Substitutions in a minibinder against an HPF/RaiA family protein

The target was an HPF/RaiA family ribosome-associated protein from unclassified Burkholderiales.

Target sequence: MQVHFKPRHPQAADLRDLTERRVRFALRRLGWLVPRAEVQMSDVNGPRGGLDKRCQVELRTDGAGSVVVASVASDWRSALDNALARAARVLMRLWRRGNDSRRMRQRLINHDC

Starting binder sequence: QPPYRLDSDYYTFEVKYEDGKPQAYLRRIDKDIAEALLDVIQQNMDKDDYIAYTIRDDGDVDIQFRASNPKVLEFLEELKKQ

A model of the two together, with the target as the first chain:
């Protein structure tokens, strides 16, 4: 699994090693499905004048499609962890759906009108 | 121009409220429509909001999101009219 990190803020650049460790840990049981992961970190101006932090995670899979998740939190670590947790759940659901569809397709191919 | 269609066979749309915030689920939405919706959502994200989307093998998109900003709900209402 290749992990690509795109900081959009100078302070986010210091989070490269943390980000890679968190991505590899979050996907430790699913990494064989994901040849490439990409993480982007940026600022979002909140309505209260404070700076909210945005983290986007893109997972490219082998033949199962792509998963993209973005989350906003008060800090980049929280935004990253929230995005990774949801990305892992969405990836698992996508993989399970693909397996179910293949089994149904094989049964239906023999009965196509 | 592509054929115009009105029913849920092209996509499904469901909105649930959690703590007064809408969470929306859209399935099998056209990729060009999905791109426009995702742009609006991402430009209007507040704290605790999220987007999650997957691109199917045929190019259609499934989207799940929570949005606090009413501009996103306004865009969804305009999208429904099409």
């Amino acid at each position: 699994m290749q992990v690509h990190f795109k900081p959009r803020h100078p302070q986010a650049a210091d989070l490269r090693d943390l980000t890679e460790r968190r991505v590899r840990f979050a996907l430790r049981r699913l990494g064989w499905l994901v040849p490439r992961a990409e993480v982007q970190m940026s600022d979002v101006n909140g309505p209260r004048g404070g700076l909210d932090k945005r983290c986007q995670v893109e997972l490219r899979t082998d033949g199962a499609g792509s998963v993209v998740v973005a989350s906003v939190a008060s800090d980049w670590r929280s935004a990253l962890d929230n995005a990774l947790a949801r990305a892992a759940r969405v990836l698992m659901r996508l993989w399970r759906r693909g397996n179910d569809s293949r089994r149904m397709r094989q049964r239906l191919i023999n009965h196509d009108c | 121009q592509p054929p115009y269609r009105l029913d849920s066979d092209y996509y499904t749309f469901e909105v649930k409220y959690e703590d007064g915030k809408p969470q929306a689920y859209l399935r099998r939405i056209d990729k060009d429509i999905a791109e426009a919706l995702l742009d609006v959502i991402q430009q209007n994200m507040d704290k605790d909001d999220y987007i999650a989307y997957t691109i199917r093998d045929d190019g259609d998109v499934d989207i799940q999101f929570r949005a606090s900003n009413p501009k996103v709900l306004e865009f969804l209402e305009e999208l429904k009219k099409q």

All structures and outcomes here came from computed predictions, and none from measurement.

The first variant put histidine in place of Gln42, a binder helix residue that hydrogen-bonded to the target's Arg54. One would expect it to bind more weakly than the starting design, which remained the reference. Histidine kept the hydrogen bond and also rested against Arg54, but the binder's Ile51 lost its packing against target Ala70. A rigid ring may have fitted less comfortably than a flexible side chain.

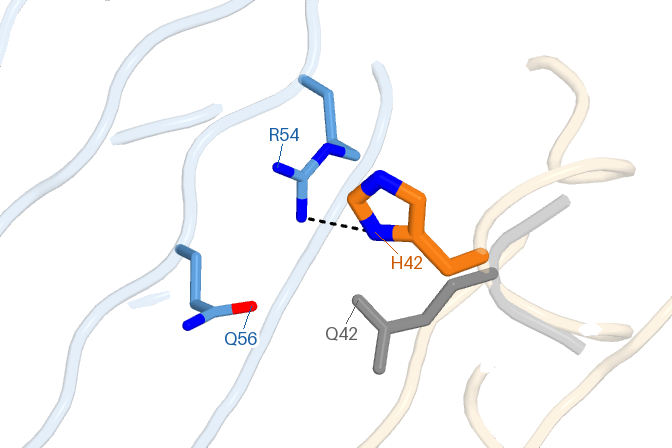
Histidine in place of Gln42 near target Arg54 and Gln56, with the old side chain gray, the new one orange and target residues blue. The close-ups each come from a single predicted structure, whose polar contacts are dashed; only those that persist from model to model count as bonds in the text.

Next came serine in place of Lys47, which hydrogen-bonded from a binder loop to the target's Ser74. The predicted outcome was a loss of binding, and lysine stayed. Serine only grazed target Asp52, Val72, Ala73 and Ser74. It was probably too short to make the hydrogen bond, and it removed a positive charge near the acidic Asp52.

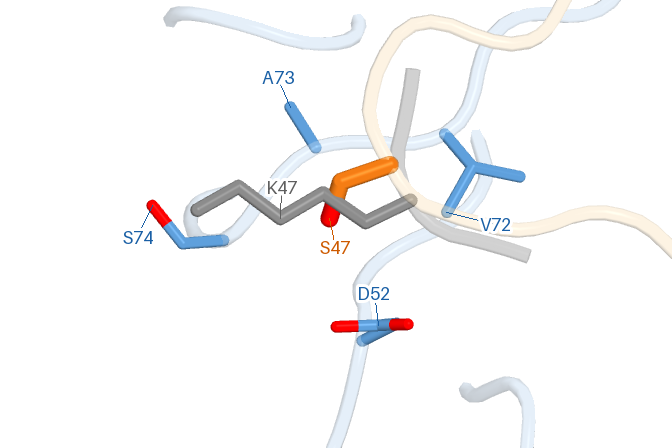
Serine in place of Lys47, with target Asp52, Val72, Ala73 and Ser74.

Tryptophan in place of Tyr50 was paired with proline in place of Asp57. Tyr50, on the binder's third strand, lay against target Arg86, while Asp57, in the following loop, brushed target Gly63. The short version: likely better binding, and this variant became the reference. Tryptophan covered Ser71 as well as Arg86, and proline settled against target Ala64 and Gly65, although the binder's Gln64 lost its hydrogen bond to Arg86. A broader ring plausibly buried more surface, but either substitution could have contributed.

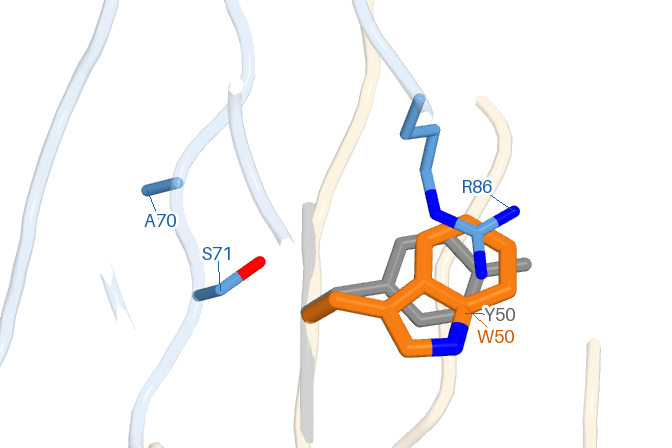
Tryptophan in place of Tyr50, with target Ala70, Ser71 and Arg86.

Another variant combined tryptophan in place of Met45 with leucine in place of Tyr53. Met45, in a loop, packed against target Ala70 and Val72. Tyr53, on the third strand, met target Val68 through both packing and backbone hydrogen bonding. Think of this pair as a large predicted downgrade to binding; neither was kept. No reliable bound arrangement emerged, leaving no new contacts to interpret. Crowding by tryptophan or loss of the tyrosine ring might have been responsible.

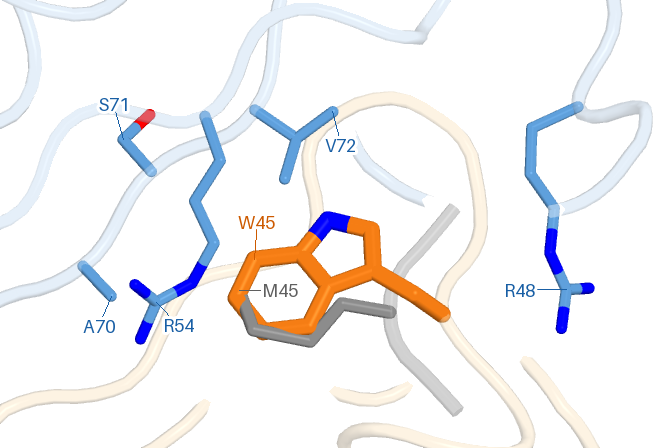
Tryptophan in place of Met45, with target Arg48, Arg54, Ala70, Ser71 and Val72.

Glutamate was then tried in place of Trp50, whose ring lay on target Ser71 and Arg86. One would expect this variant to bind far more weakly than the reference, so tryptophan stayed. Glutamate touched target Val69, hydrogen-bonded to Ser71 and formed a salt bridge with Arg86, while the binder's Met45 came away from Ala70. Those polar bonds apparently could not replace an aromatic face. A charged group pays to shed its water, whereas a ring can bury surface against the flat end of an arginine.

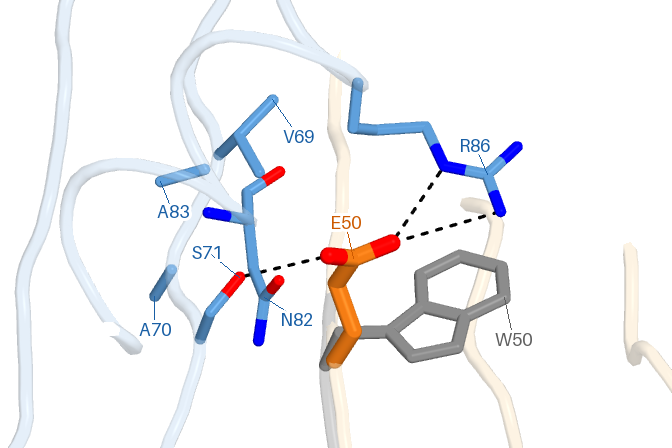
Glutamate in place of Trp50, with target Val69, Ala70, Ser71, Asn82, Ala83 and Arg86.

Valine in place of Arg28 came with phenylalanine in place of Pro57. Arg28, on the binder's second strand, had no lasting target contact, and Pro57 rested on target Ala64 and Gly65. The predicted outcome was no real change in binding, and the reference stood. Valine also stayed clear of the target, while phenylalanine extended the loop contact to Gly63. These small target residues may have offered little for a large ring to grip.

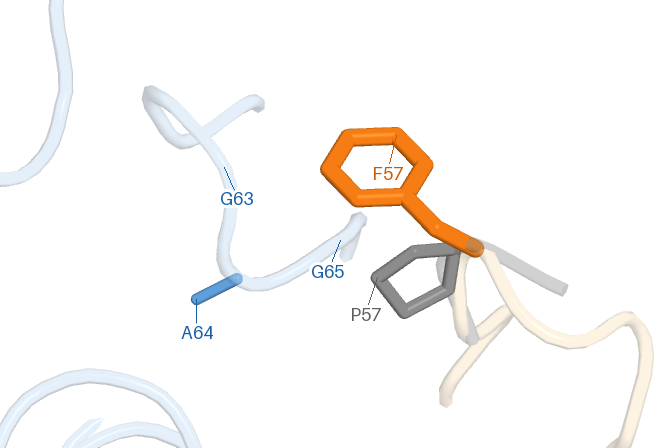
Phenylalanine in place of Pro57, with target Gly63, Ala64 and Gly65.

Arginine in place of Lys47 altered the binder side chain that hydrogen-bonded to target Ser74. The short version: likely no change in binding, and lysine was retained. Arginine packed along target Asp52, Ala73 and Ser74 and formed a salt bridge with Asp52, but also approached the target's Arg48. Attraction and repulsion may have cancelled. Taken with the serine variant, this suggested a preference for a long, positive side chain.

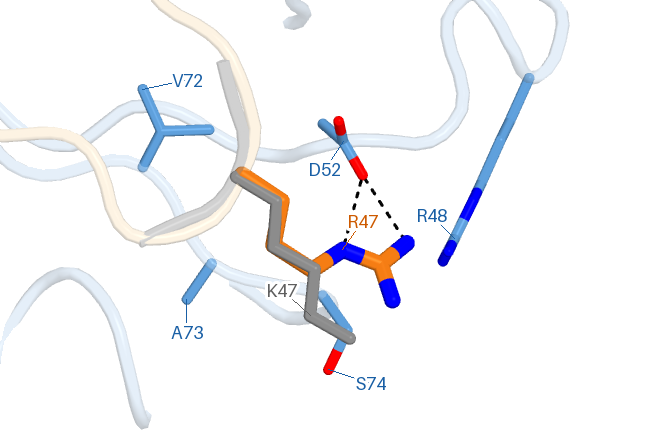
Arginine in place of Lys47, with target Arg48, Asp52, Val72, Ala73 and Ser74.

The next variant had serine in place of Asp46 and valine in place of Ile51. Asp46, in a loop, only skimmed target Asp52 and Val72, while Ile51 packed against target Ala70 and hydrogen-bonded to its backbone. Think of this pair as a predicted upgrade to binding; it became the reference. Serine's contacts remained faint, and valine kept the backbone bond without the packing. Removing a negative charge near Asp52 may have helped, and valine suits strands, but neither substitution was tested alone.

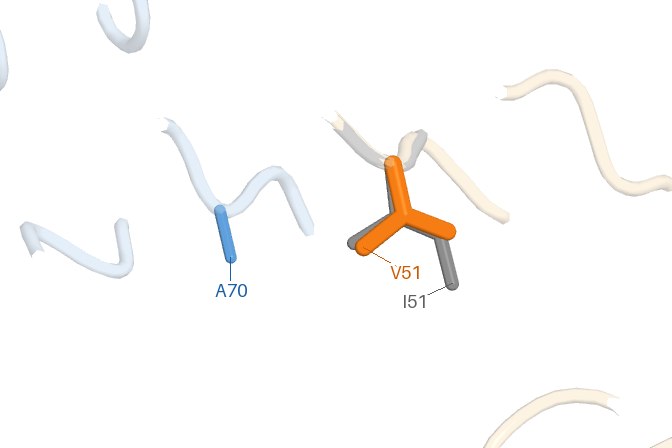
Valine in place of Ile51, with target Ala70.

Glutamate in place of Tyr53 removed the binder ring that rested on target Val68, at a position also paired with that residue's backbone. One would expect this variant to bind far more weakly than the reference, and it was dropped. The prediction gave no trustworthy placement for the binder. Glutamate is a poor partner for a nonpolar valine and favors strands less than tyrosine does. The result also made leucine a plausible culprit in the earlier pair, without clearing Trp45.

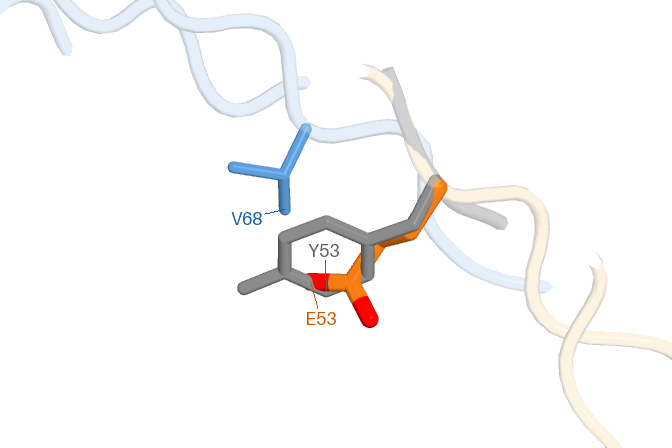
Glutamate in place of Tyr53 beside target Val68, with the variant laid onto the earlier design's pose.

Threonine in place of Ser8 was combined with glutamate in place of Lys71. Neither original residue, one in a binder loop and the other in its second helix, consistently touched the target. The predicted outcome was a loss of binding, so the reference was unchanged. The new residues made no steady contact either, and the interface offered no explanation.

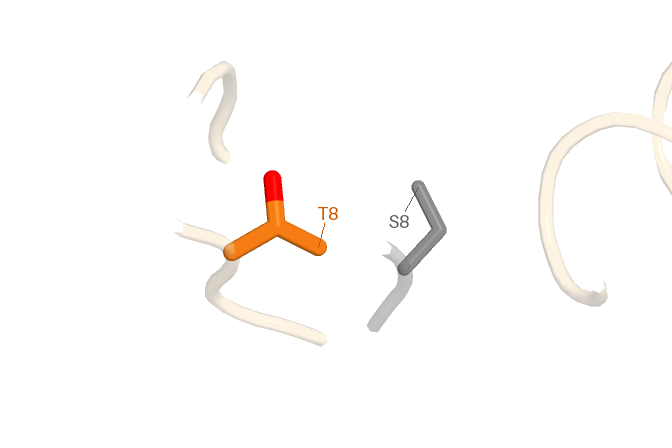
Threonine in place of Ser8, with the old binder laid onto the new pose and no target residue close enough to draw.

Serine was next put in place of Asp49, a third-strand binder residue whose backbone hydrogen-bonded to that of target Val72. The short version: likely worse binding, and aspartate stayed. Serine preserved the backbone bond, so the contacts did not account for the loss. Aspartate might have supported the local shape or complemented the arginine-rich target at longer range.

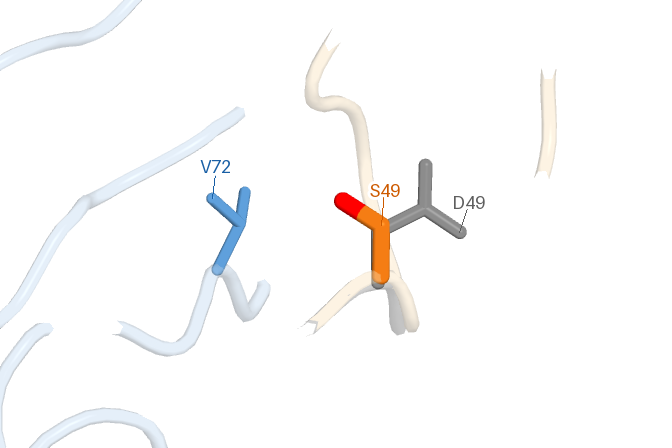
Serine in place of Asp49, with target Val72.

Leucine in place of Phe13 accompanied alanine in place of Leu73. These positions, on the binder's first strand and second helix, had no regular contact with the target. Think of the pair as neutral for predicted binding; it was not carried forward. Both new residues stayed off the interface, yet the binder's Ile55 lost its backbone bond to target Ser66, and Pro57 lost its packing on Ala64. That end of the interface seemed to tolerate some loosening.

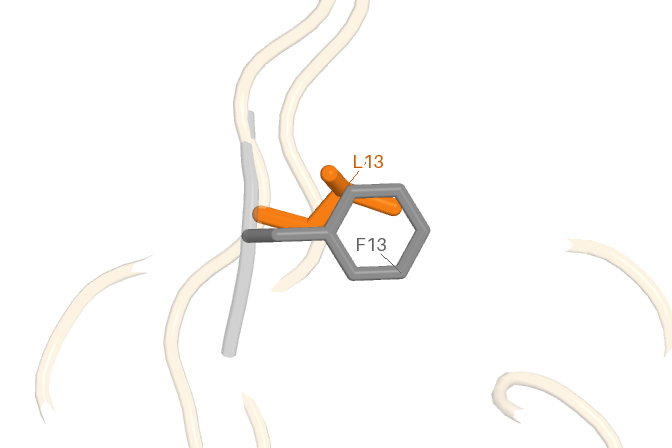
Leucine in place of Phe13, with no target residue close enough to draw.

Serine in place of Asp30 was tried with aspartate in place of Pro57. Asp30 sat in a binder loop without steady target contact, while Pro57 lay against target Ala64 and Gly65. One would expect this variant to bind about as tightly as the reference, which was kept. Serine gained no contact, and the restored aspartate merely brushed Gly63. This hinted that Trp50 had mattered more than Pro57 in their shared gain, though other substitutions clouded the comparison.

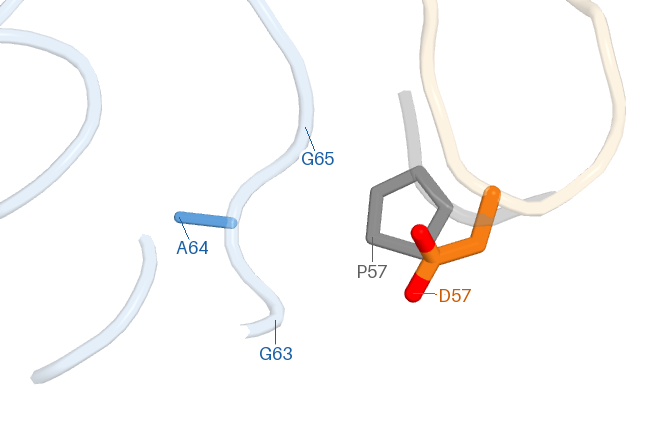
Aspartate in place of Pro57, with target Gly63, Ala64 and Gly65.

Glutamine in place of Met45 changed a binder residue that now packed across target Ala70, Ser71 and Val72. The predicted outcome was essentially unchanged binding, and methionine remained. Glutamine still leaned on Val72 and hydrogen-bonded to target Arg54, while the binder's Gln42 lost its own bond to that arginine. The similarly sized side chain appeared to exchange contacts without adding anything overall.

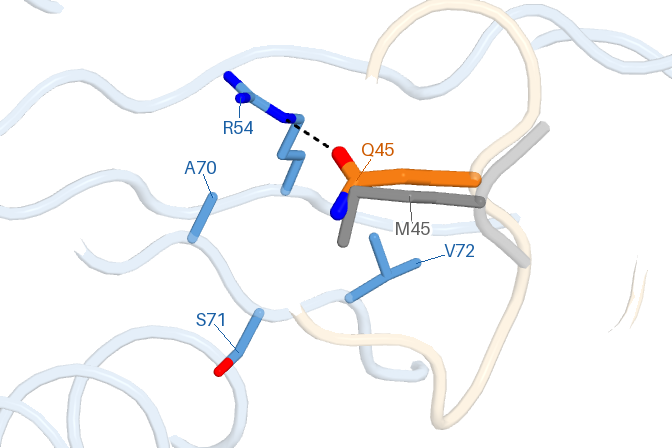
Glutamine in place of Met45, with target Arg54, Ala70, Ser71 and Val72.

Glutamate in place of Gln42 put a charge on the binder side chain that hydrogen-bonded to target Arg54. The short version: likely no change in binding, so glutamine stayed. The hydrogen bond became a salt bridge, whose attraction was perhaps offset by the cost of shedding water. Glutamine and glutamate share a shape and flexibility that histidine lacks, which could explain why both were accepted.

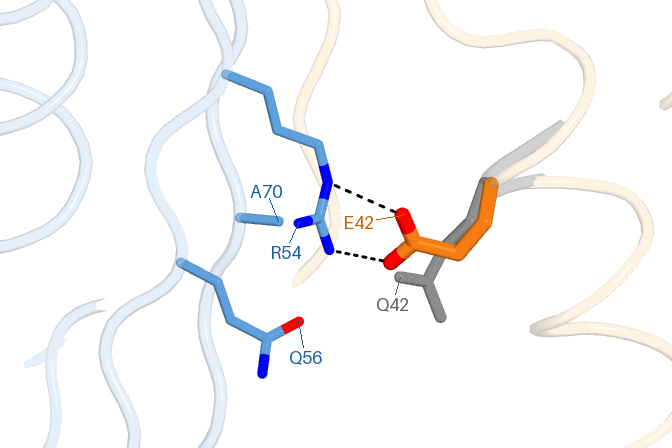
Glutamate in place of Gln42, with target Arg54, Gln56 and Ala70.

Valine was put in place of Thr54, a third-strand binder residue that only lightly touched target Ser66, Val67 and Val90. Think of it as a predicted upgrade to binding, and it became the reference. Valine packed against Leu94 on the target's helix. Exchanging threonine's hydroxyl for a methyl group kept the branched shape that strands favor, and probably matched this nonpolar patch better.

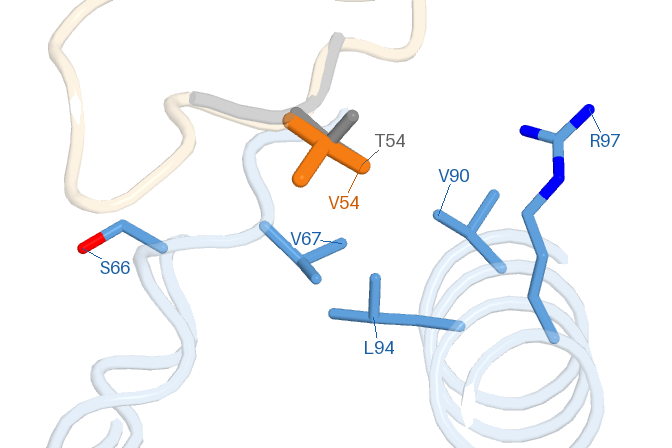
Valine in place of Thr54, with target Ser66, Val67, Val90, Leu94 and Arg97.

That variant was the best overall, carrying Ser46, Trp50, Val51, Val54 and Pro57. It had a confidently modelled interface and was predicted to bind far better than the starting design.

Final binder sequence: QPPYRLDSDYYTFEVKYEDGKPQAYLRRIDKDIAEALLDVIQQNMSKDDWVAYVIRPDGDVDIQFRASNPKVLEFLEELKKQ

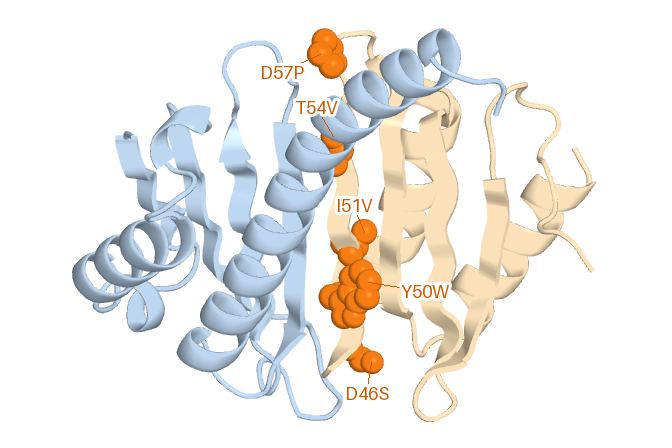
The final complex, with the target pale blue, the binder pale orange and side chains that differ from the start shown as orange spheres.

The predictions favored a binder strand, spanning Asp48 to Ile55, that paired its backbone with target Val72, Ala70, Val68 and Ser66. Along it, they favored a broad aromatic at position 50 against target Ser71 and Arg86, tyrosine at 53 over Val68, and a nonpolar branched residue at 54 against Leu94. Binder Ala52 also packed against Val69 and Arg86 but was never varied. Aspartate was preferred to serine at 49, and Ser46 and Val51 were supported only as a pair.

Around that strand, the predictions favored a long, positive side chain at binder position 47 near target Asp52 and Ser74, and glutamine or glutamate at 42 facing Arg54. Position 45 accepted methionine or glutamine, and 57 appeared permissive. The clearest things to avoid were glutamate at 50 or 53 and the combination of Trp45 with Leu53, followed by histidine at 42, serine at 47 and the unexplained pairing of Thr8 with Glu71. Despite the target's many arginines, new salt bridges brought no predicted gain, while the best design extended its aromatic and nonpolar packing.